Substitutions in a minibinder against Gallaecimonas FliJ

The target is the flagellar protein FliJ from Gallaecimonas: MSKALGLVLDQRKKAEDQALGQLAQARQALAALQNKINTLQKYRNDYLREMQHKAGQGLTAVNMVHYQNFVARLDSGLADLNSQMTQHQQAVAAREQGWRQAHQDTKAIDLLLERKANEAALAGQRREQRELDDLVNRRFGTPIA

The starting design is a minibinder of 74 residues: SESSAAFARRLFDFVHRVQKVIYEPGITAEEGKEKLLELLREEIEKGMSPEREDVFLFVLQLAIEELAASSDSD

This is the structural model for those sequences.
Amino acid sequence: MSKALGLVLDQRKKAEDQALGQLAQARQALAALQNKINTLQKYRNDYLREMQHKAGQGLTAVNMVHYQNFVARLDSGLADLNSQMTQHQQAVAAREQGWRQAHQDTKAIDLLLERKANEAALAGQRREQRELDDLVNRRFGTPIA
Amino acid sequence: SESSAAFARRLFDFVHRVQKVIYEPGITAEEGKEKLLELLREEIEKGMSPEREDVFLFVLQLAIEELAASSDSD
């Protein structure tokens, strides 16, 4: 019985470790996407600043339209990346819930194993006491009542 | 490493060259893609951080999409 519980604990610990690894991967993917968005927003702002500087130097109307079209496409691409953030946030939340459940399952088995160990220790103590009492009774007589 | 202001100018100039390819009269999507990849290769050979390479790749992707859209409407 305690051998079976030990095997279950090992399986639950492996599941917990796998869930923790999946959570770490999801968090890394979310962080990477956020960094990509932040980087592109920074360079978008740098691009607009340079466009304004060039405009002060005398851009043609055609060149200005081309630059404005690029900013619009860049903004559309950033919007697509931002929509992907929701999916990554949901994946992290799902992996957090999965890890939390796996952790609780492991903890429940740990607690059960602790109770069984305590019960076995108490049973052993009671057995040793009975054996000592039997030895005392043989040498010194029958207990009262 | 390249300063932020210097990189911003480098990025602006890259976008300018990309736009010249996109709006070249009579360019096909395949001809334009080939020219855009060569522009990117030239910039990567000058050196930049992986983060900055990703920005240039993102610009290239947007440009290829614009080429495809322009060819379809013509």

All complex structures here are predictions, and every effect on binding is computed from them rather than measured.

1. The first variant is R52K, in helix 3 of the binder, where the arginine forms a hydrogen bond with target Y43. Predicted binding is essentially unchanged, and the starting sequence remains the working design. The lysine only grazes Y43, which suggests that this hydrogen bond is dispensable when another long, positively charged side chain takes the arginine's place.

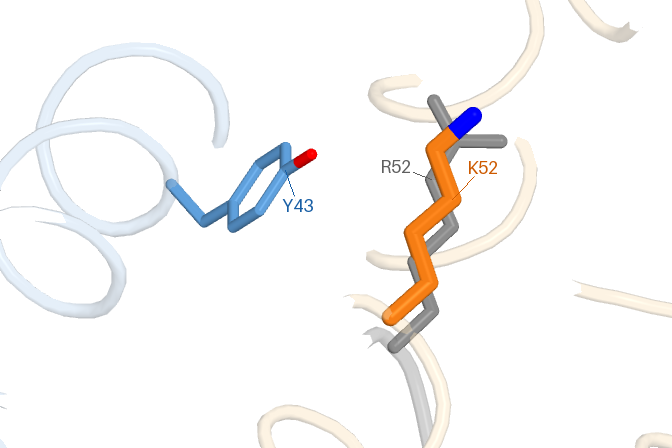
R52K is shown beside target Y43, with the old side chain in gray, the new one in orange and the target in blue. Throughout, dashed lines are the polar contacts of just the one model drawn; only those that persist from model to model count as bonds in the text.

2. E65I replaces a helix 3 glutamate that has no consistent contact with the target. Predicted affinity stays about level, and the substitution is not kept. The isoleucine just brushes target R73, probably burying too little nonpolar surface to matter.

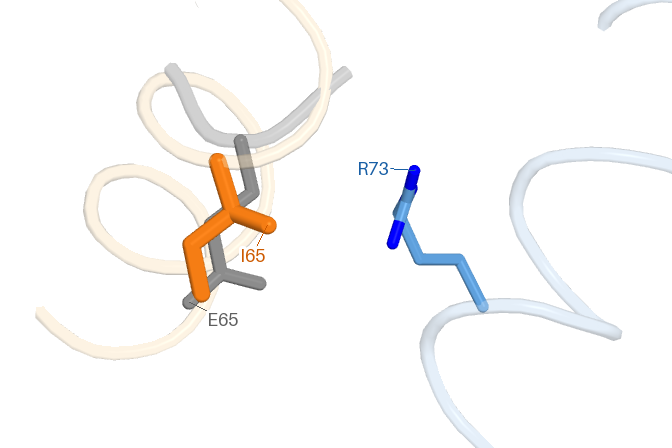
E65I is shown with target R73.

3. E66K reverses the charge of the next binder residue, which lies against target R73 and forms a salt bridge with it. Predicted binding is about the same, so E66 stays. The lysine still rests against R73, but without the salt bridge. Elsewhere, binder Q19 gains a hydrogen bond to R73, while binder E51 loses its hydrogen bond to target T39. These changes may offset one another, or the salt bridge may contribute little, as is common where water competes for the charges.

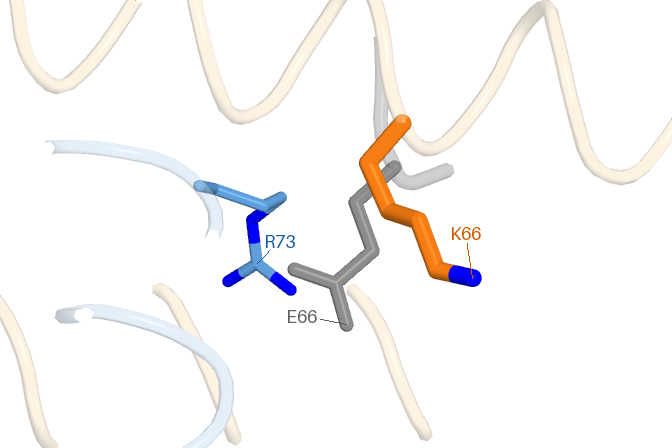
E66K is shown with target R73.

4. E65D shortens the binder's glutamate 65, which has no regular partner on the target, by one carbon. Predicted affinity hardly moves, and the working design stays as it is. The aspartate finds no lasting contact either, and the hydrogen bond from binder E51 to target T39 again disappears. Together with E65I, this suggests that position 65 is tolerant.

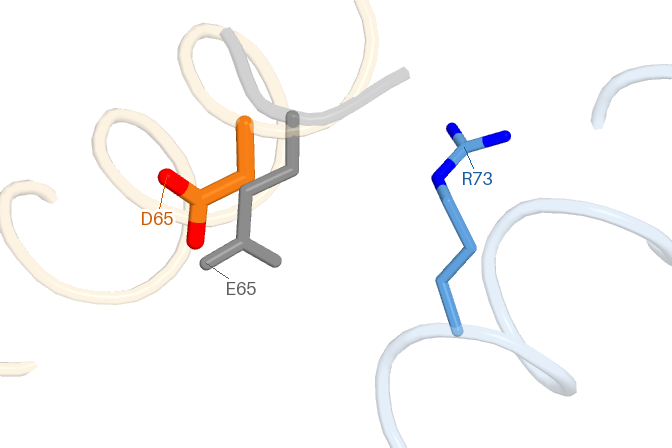
E65D is shown with target R73.

5. F58L changes a helix 3 phenylalanine that sits against target L40, L74, G77 and L81. Predicted binding is reduced, and F58 is retained. The variant cannot be placed on the target with confidence, so its contacts are unknown. Because glycine has no side chain, G77 probably leaves a hollow among the target's leucines, which a broad ring may fill better than a leucine can.

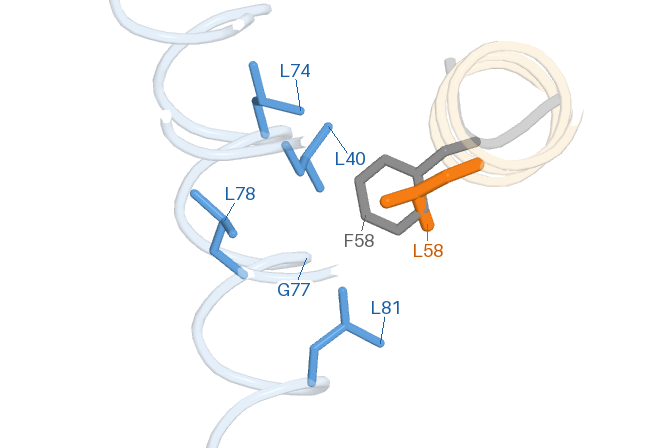
F58L is shown among target L40, L74, G77, L78 and L81.

6. F58A trades the same ring, which covers the leucine-rich patch around target G77, for a methyl group. Predicted affinity falls sharply, and the variant is set aside. No reliable model of the complex emerges, but a greater loss than with leucine fits the idea that this position depends on nonpolar bulk. Alanine favors a helix, yet it can cover very little of the patch.

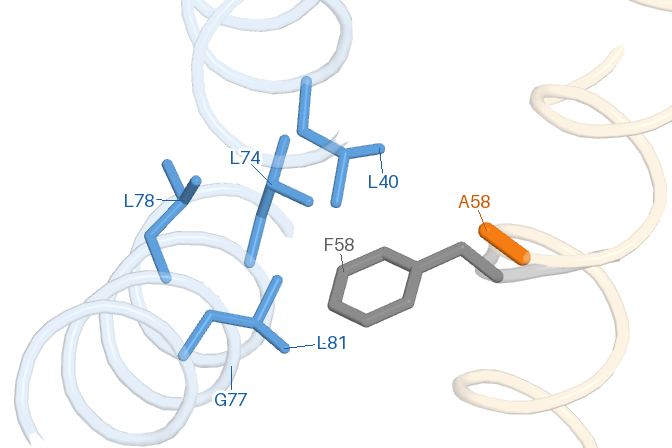
F58A is shown among target L40, L74, G77, L78 and L81.

7. L62D alters the binder one turn further along helix 3, where the leucine meets target L74. The substitution is predicted to diminish binding greatly and is dropped. The bound arrangement is uncertain. A likely reason for the loss is that aspartate removes a hydrophobic contact and brings a charge up to a nonpolar surface, where shedding water is costly. It is also a poor helix former.

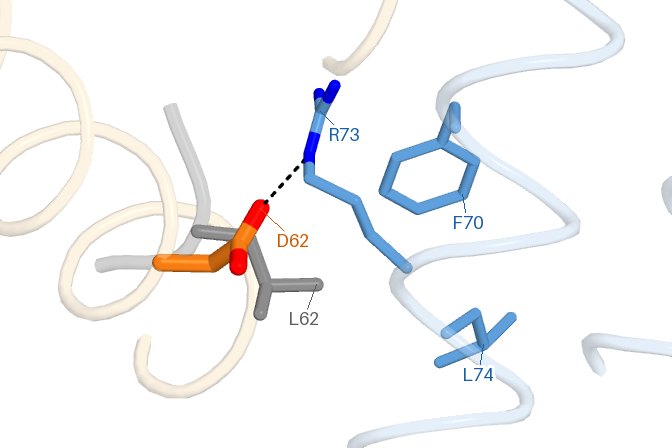
L62D is shown with target F70, R73 and L74.

8. L62E puts a longer acidic side chain in place of the leucine that touches target L74. Predicted binding is reduced, though less severely than with aspartate, and L62 stays. The model is too uncertain to supply new contacts. Glutamate suits a helix better and may reach further toward water, which could soften the penalty without replacing the leucine's packing.

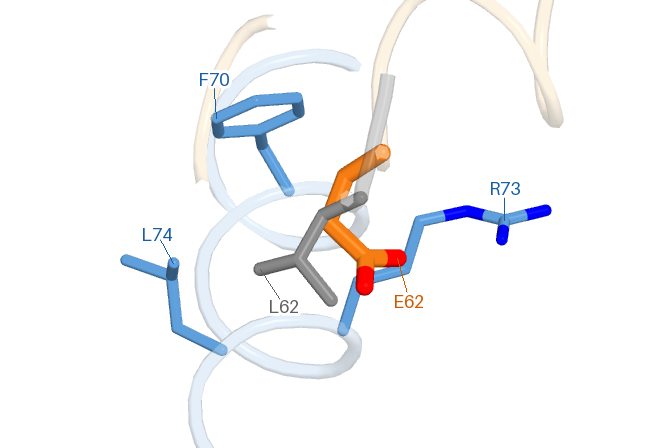
L62E is shown with target F70, R73 and L74.

9. R52D swaps the binder arginine that hydrogen-bonds to target Y43 for a short acid. Predicted affinity falls, so the working design keeps R52. There is no dependable placement of this variant to inspect. Since lysine gives up the same hydrogen bond at no evident cost, the cause is more likely the reversed charge, the shorter reach or a less stable helix.

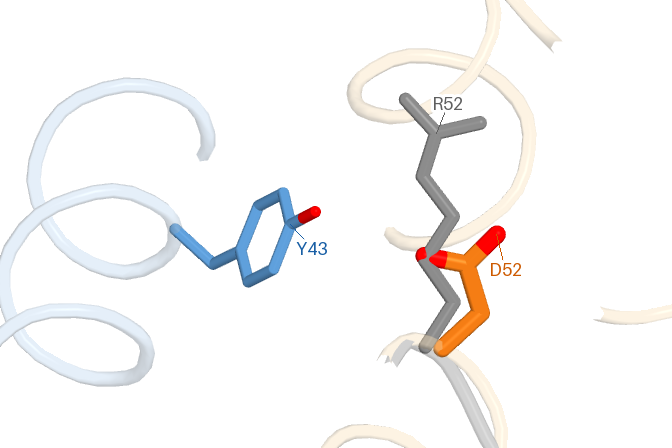
R52D is shown with target Y43, with the variant laid onto the working design's pose.

10. F58Y adds a hydroxyl to the binder ring that contacts target L40, L74, G77 and L81. This is predicted to diminish binding and is not adopted. How the tyrosine sits is unresolved, but an aromatic ring alone appears insufficient. The hydroxyl may crowd the patch or become buried without a hydrogen-bonding partner.

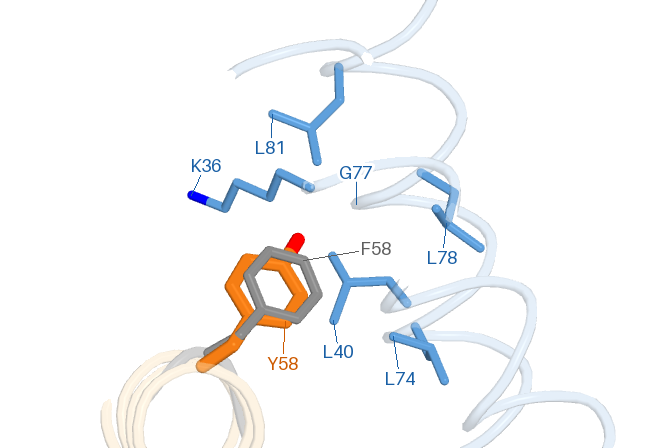
F58Y is shown among target K36, L40, L74, G77, L78 and L81.

11. L62H introduces an imidazole ring where the binder's leucine leans on target L74. Predicted binding is reduced, and the leucine is kept. The prediction settles on no clear binding geometry. Histidine is polar but usually uncharged, so this result and those of the two acids point to a need for nonpolar packing, beyond simply avoiding negative charge.

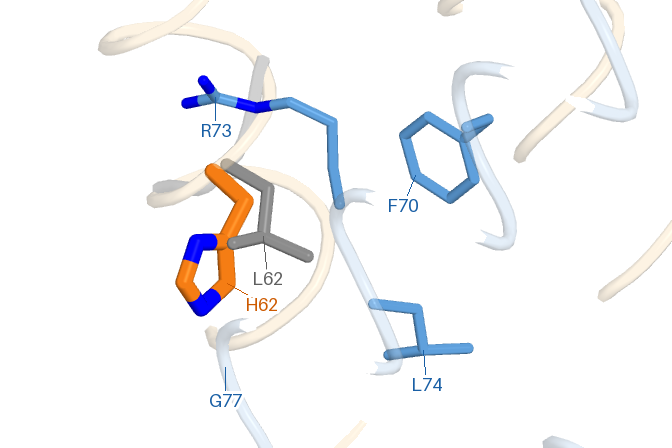
L62H is shown with target F70, R73, L74 and G77.

12. V55A trims a helix 3 valine that nestles against target L40 and Y43. Predicted affinity falls steeply, and V55 remains. The variant's contacts cannot be read with confidence. The valine lies about a turn from binder F58 and shares target L40 with it, so removing its two methyl groups plausibly opens a gap in a continuous hydrophobic surface.

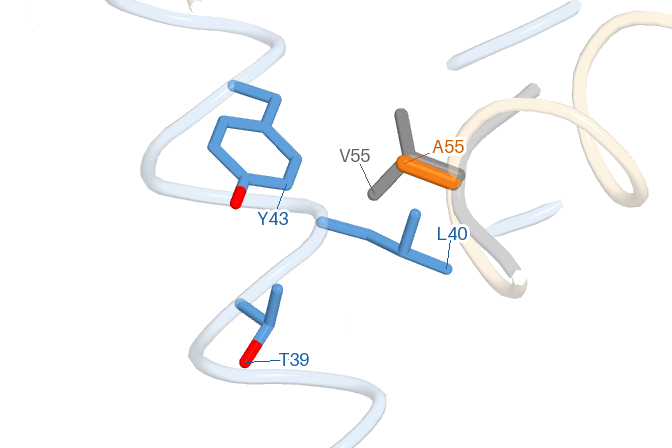
V55A is shown with target T39, L40 and Y43.

13. E34A changes a glutamate in binder helix 2 that makes no sustained contact with FliJ. Predicted binding is effectively unchanged, and the substitution is not carried forward. The alanine does not engage the target either, as expected for a position away from the interface.

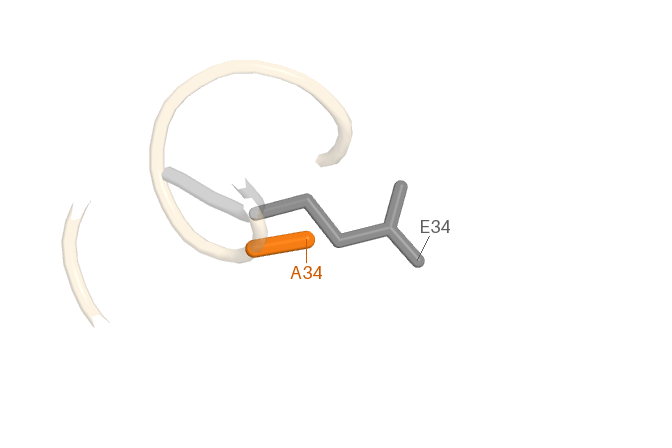
E34A is shown with no target residue near enough to be drawn.

14. F58H places a different ring at the binder position facing target L40, L74, G77 and L81. Predicted binding is greatly reduced, and the working design keeps its phenylalanine. No trustworthy complex is obtained. Histidine is both smaller and more polar than phenylalanine, so it may combine the drawbacks inferred for leucine and tyrosine.

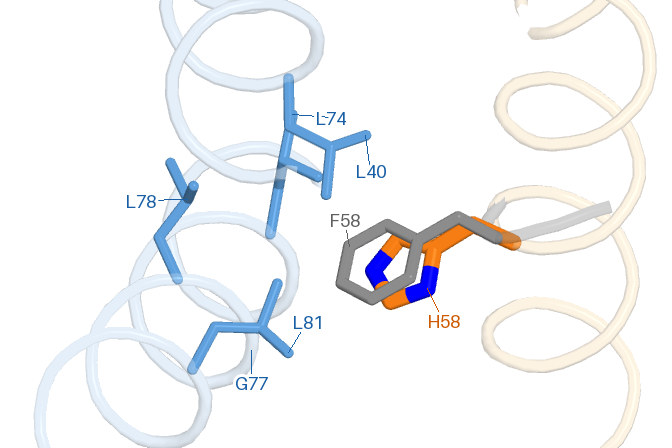
F58H is shown among target L40, L74, G77, L78 and L81.

15. L11F enlarges a leucine in binder helix 1 that rests on target Y43. Predicted affinity rises sharply, and this variant becomes the working design. The phenylalanine keeps the contact with Y43 and also reaches target Y47 and F70. Further along the helix, binder Y23 gains a hydrogen bond to target N69, while binder Q19 stops packing against target H66. The likely source of the gain is that the ring fills space the leucine leaves open, joining an aromatic cluster on the target.

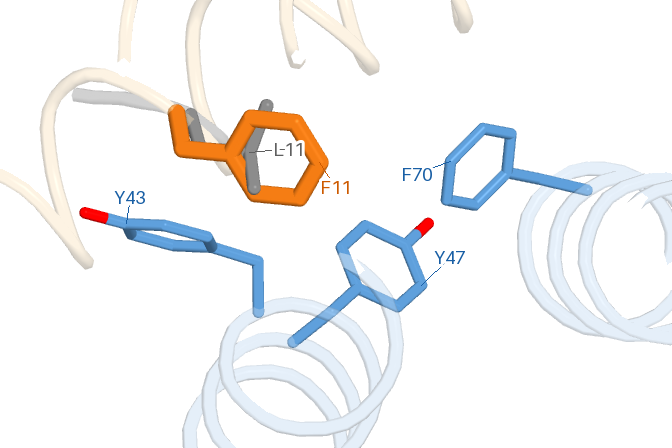
L11F is shown with target Y43, Y47 and F70.

16. E51K, made on the design that now carries F11, reverses the charge of a helix 3 glutamate that both touches target T39 and hydrogen-bonds to it. Predicted binding is about unchanged, so E51 stays. The lysine preserves the packing against T39 but not the hydrogen bond. As in variants 3 and 4, that bond appears to count for little.

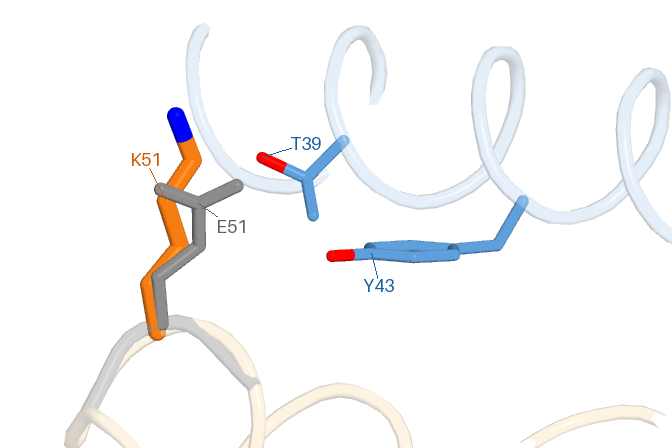
E51K is shown with target T39 and Y43.

17. D54M replaces a helix 3 aspartate that has no stable contact with the target. The substitution is predicted to boost binding and joins L11F in the working design. The methionine lies against target K36, T39 and L40. Its flexible, nonpolar side chain probably extends the surface that binder V55 and F58 already form around L40. Removing a charge beside that patch, or improving helix propensity, may also contribute.

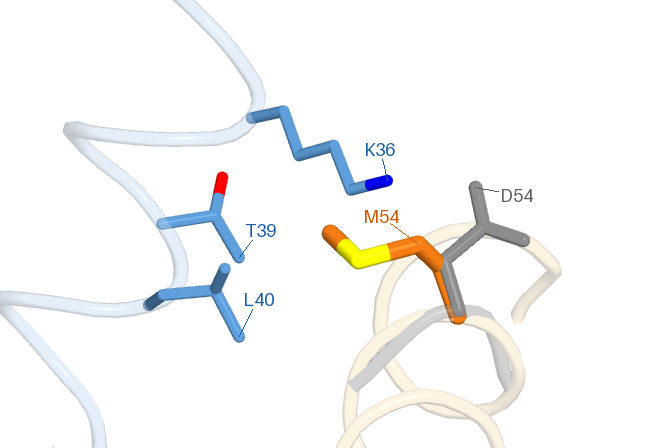
D54M is shown with target K36, T39 and L40.

18. S4R lengthens a residue near the start of binder helix 1, where the serine makes only glancing contact with target K42. Predicted affinity is about level with that of the working design, and S4 is retained. The arginine packs against K42 and forms a salt bridge with target D46, but it also comes close to the positive charge of target R49. Binder E51 gains a salt bridge with K42 and a hydrogen bond to target Y43. Repulsion and the cost of ordering a long side chain may cancel these gains, although the contacts alone do not settle this.

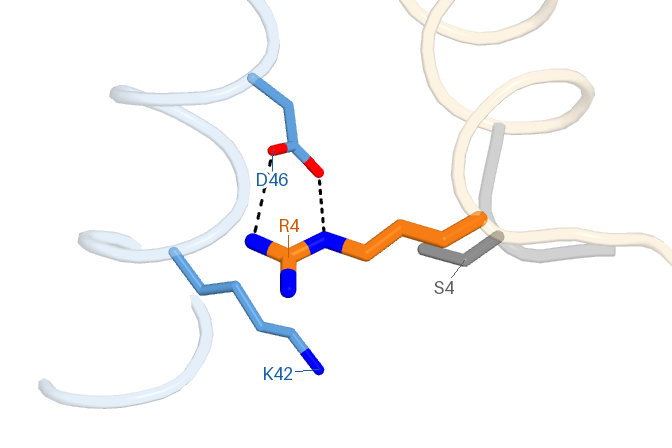
S4R is shown with target K42 and D46.

The best design overall is L11F+D54M, which has a confidently modelled interface and greatly improved predicted binding relative to the start: SESSAAFARRFFDFVHRVQKVIYEPGITAEEGKEKLLELLREEIEKGMSPEREMVFLFVLQLAIEELAASSDSD

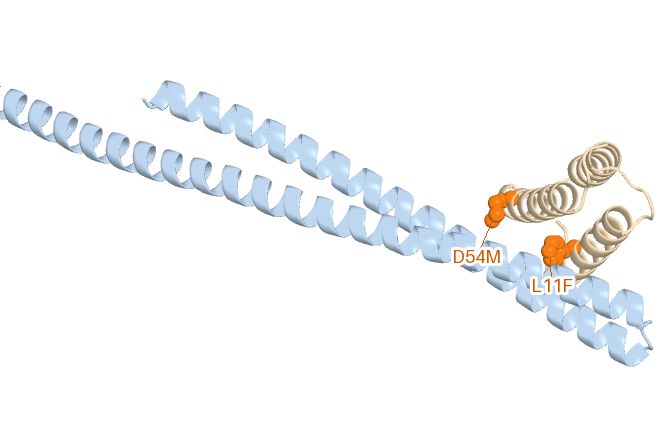
The final complex is shown with the target in pale blue, the binder in pale orange and the side chains introduced by L11F+D54M as orange spheres.

The predictions favor a binder that covers two adjoining hydrophobic areas of FliJ with closely fitting side chains. One is the aromatic group of target Y43, Y47 and F70, where phenylalanine at binder position 11 is strongly preferred to leucine. Binder F7, F12, V15 and V59 also touch this group, although no variant tests them. The other area is formed by target L40, L74, G77 and L81. Here the predictions favor a large, nonpolar ring at binder position 58, more bulk than alanine at 55, where valine serves, and a nonpolar residue such as leucine at 62. Methionine at 54 extends this coverage toward target K36 and T39.

The changes to avoid, by these predictions, are shrinking binder F58 or V55, putting polar groups at 58 or 62, and placing aspartate at 52, where arginine and lysine both serve. The substitutions tried at binder positions 4, 34, 51, 65 and 66 make little difference, even when a salt bridge or hydrogen bond comes or goes. On this surface, predicted binding gains come with fuller nonpolar packing in and beside the hydrophobic center of the interface.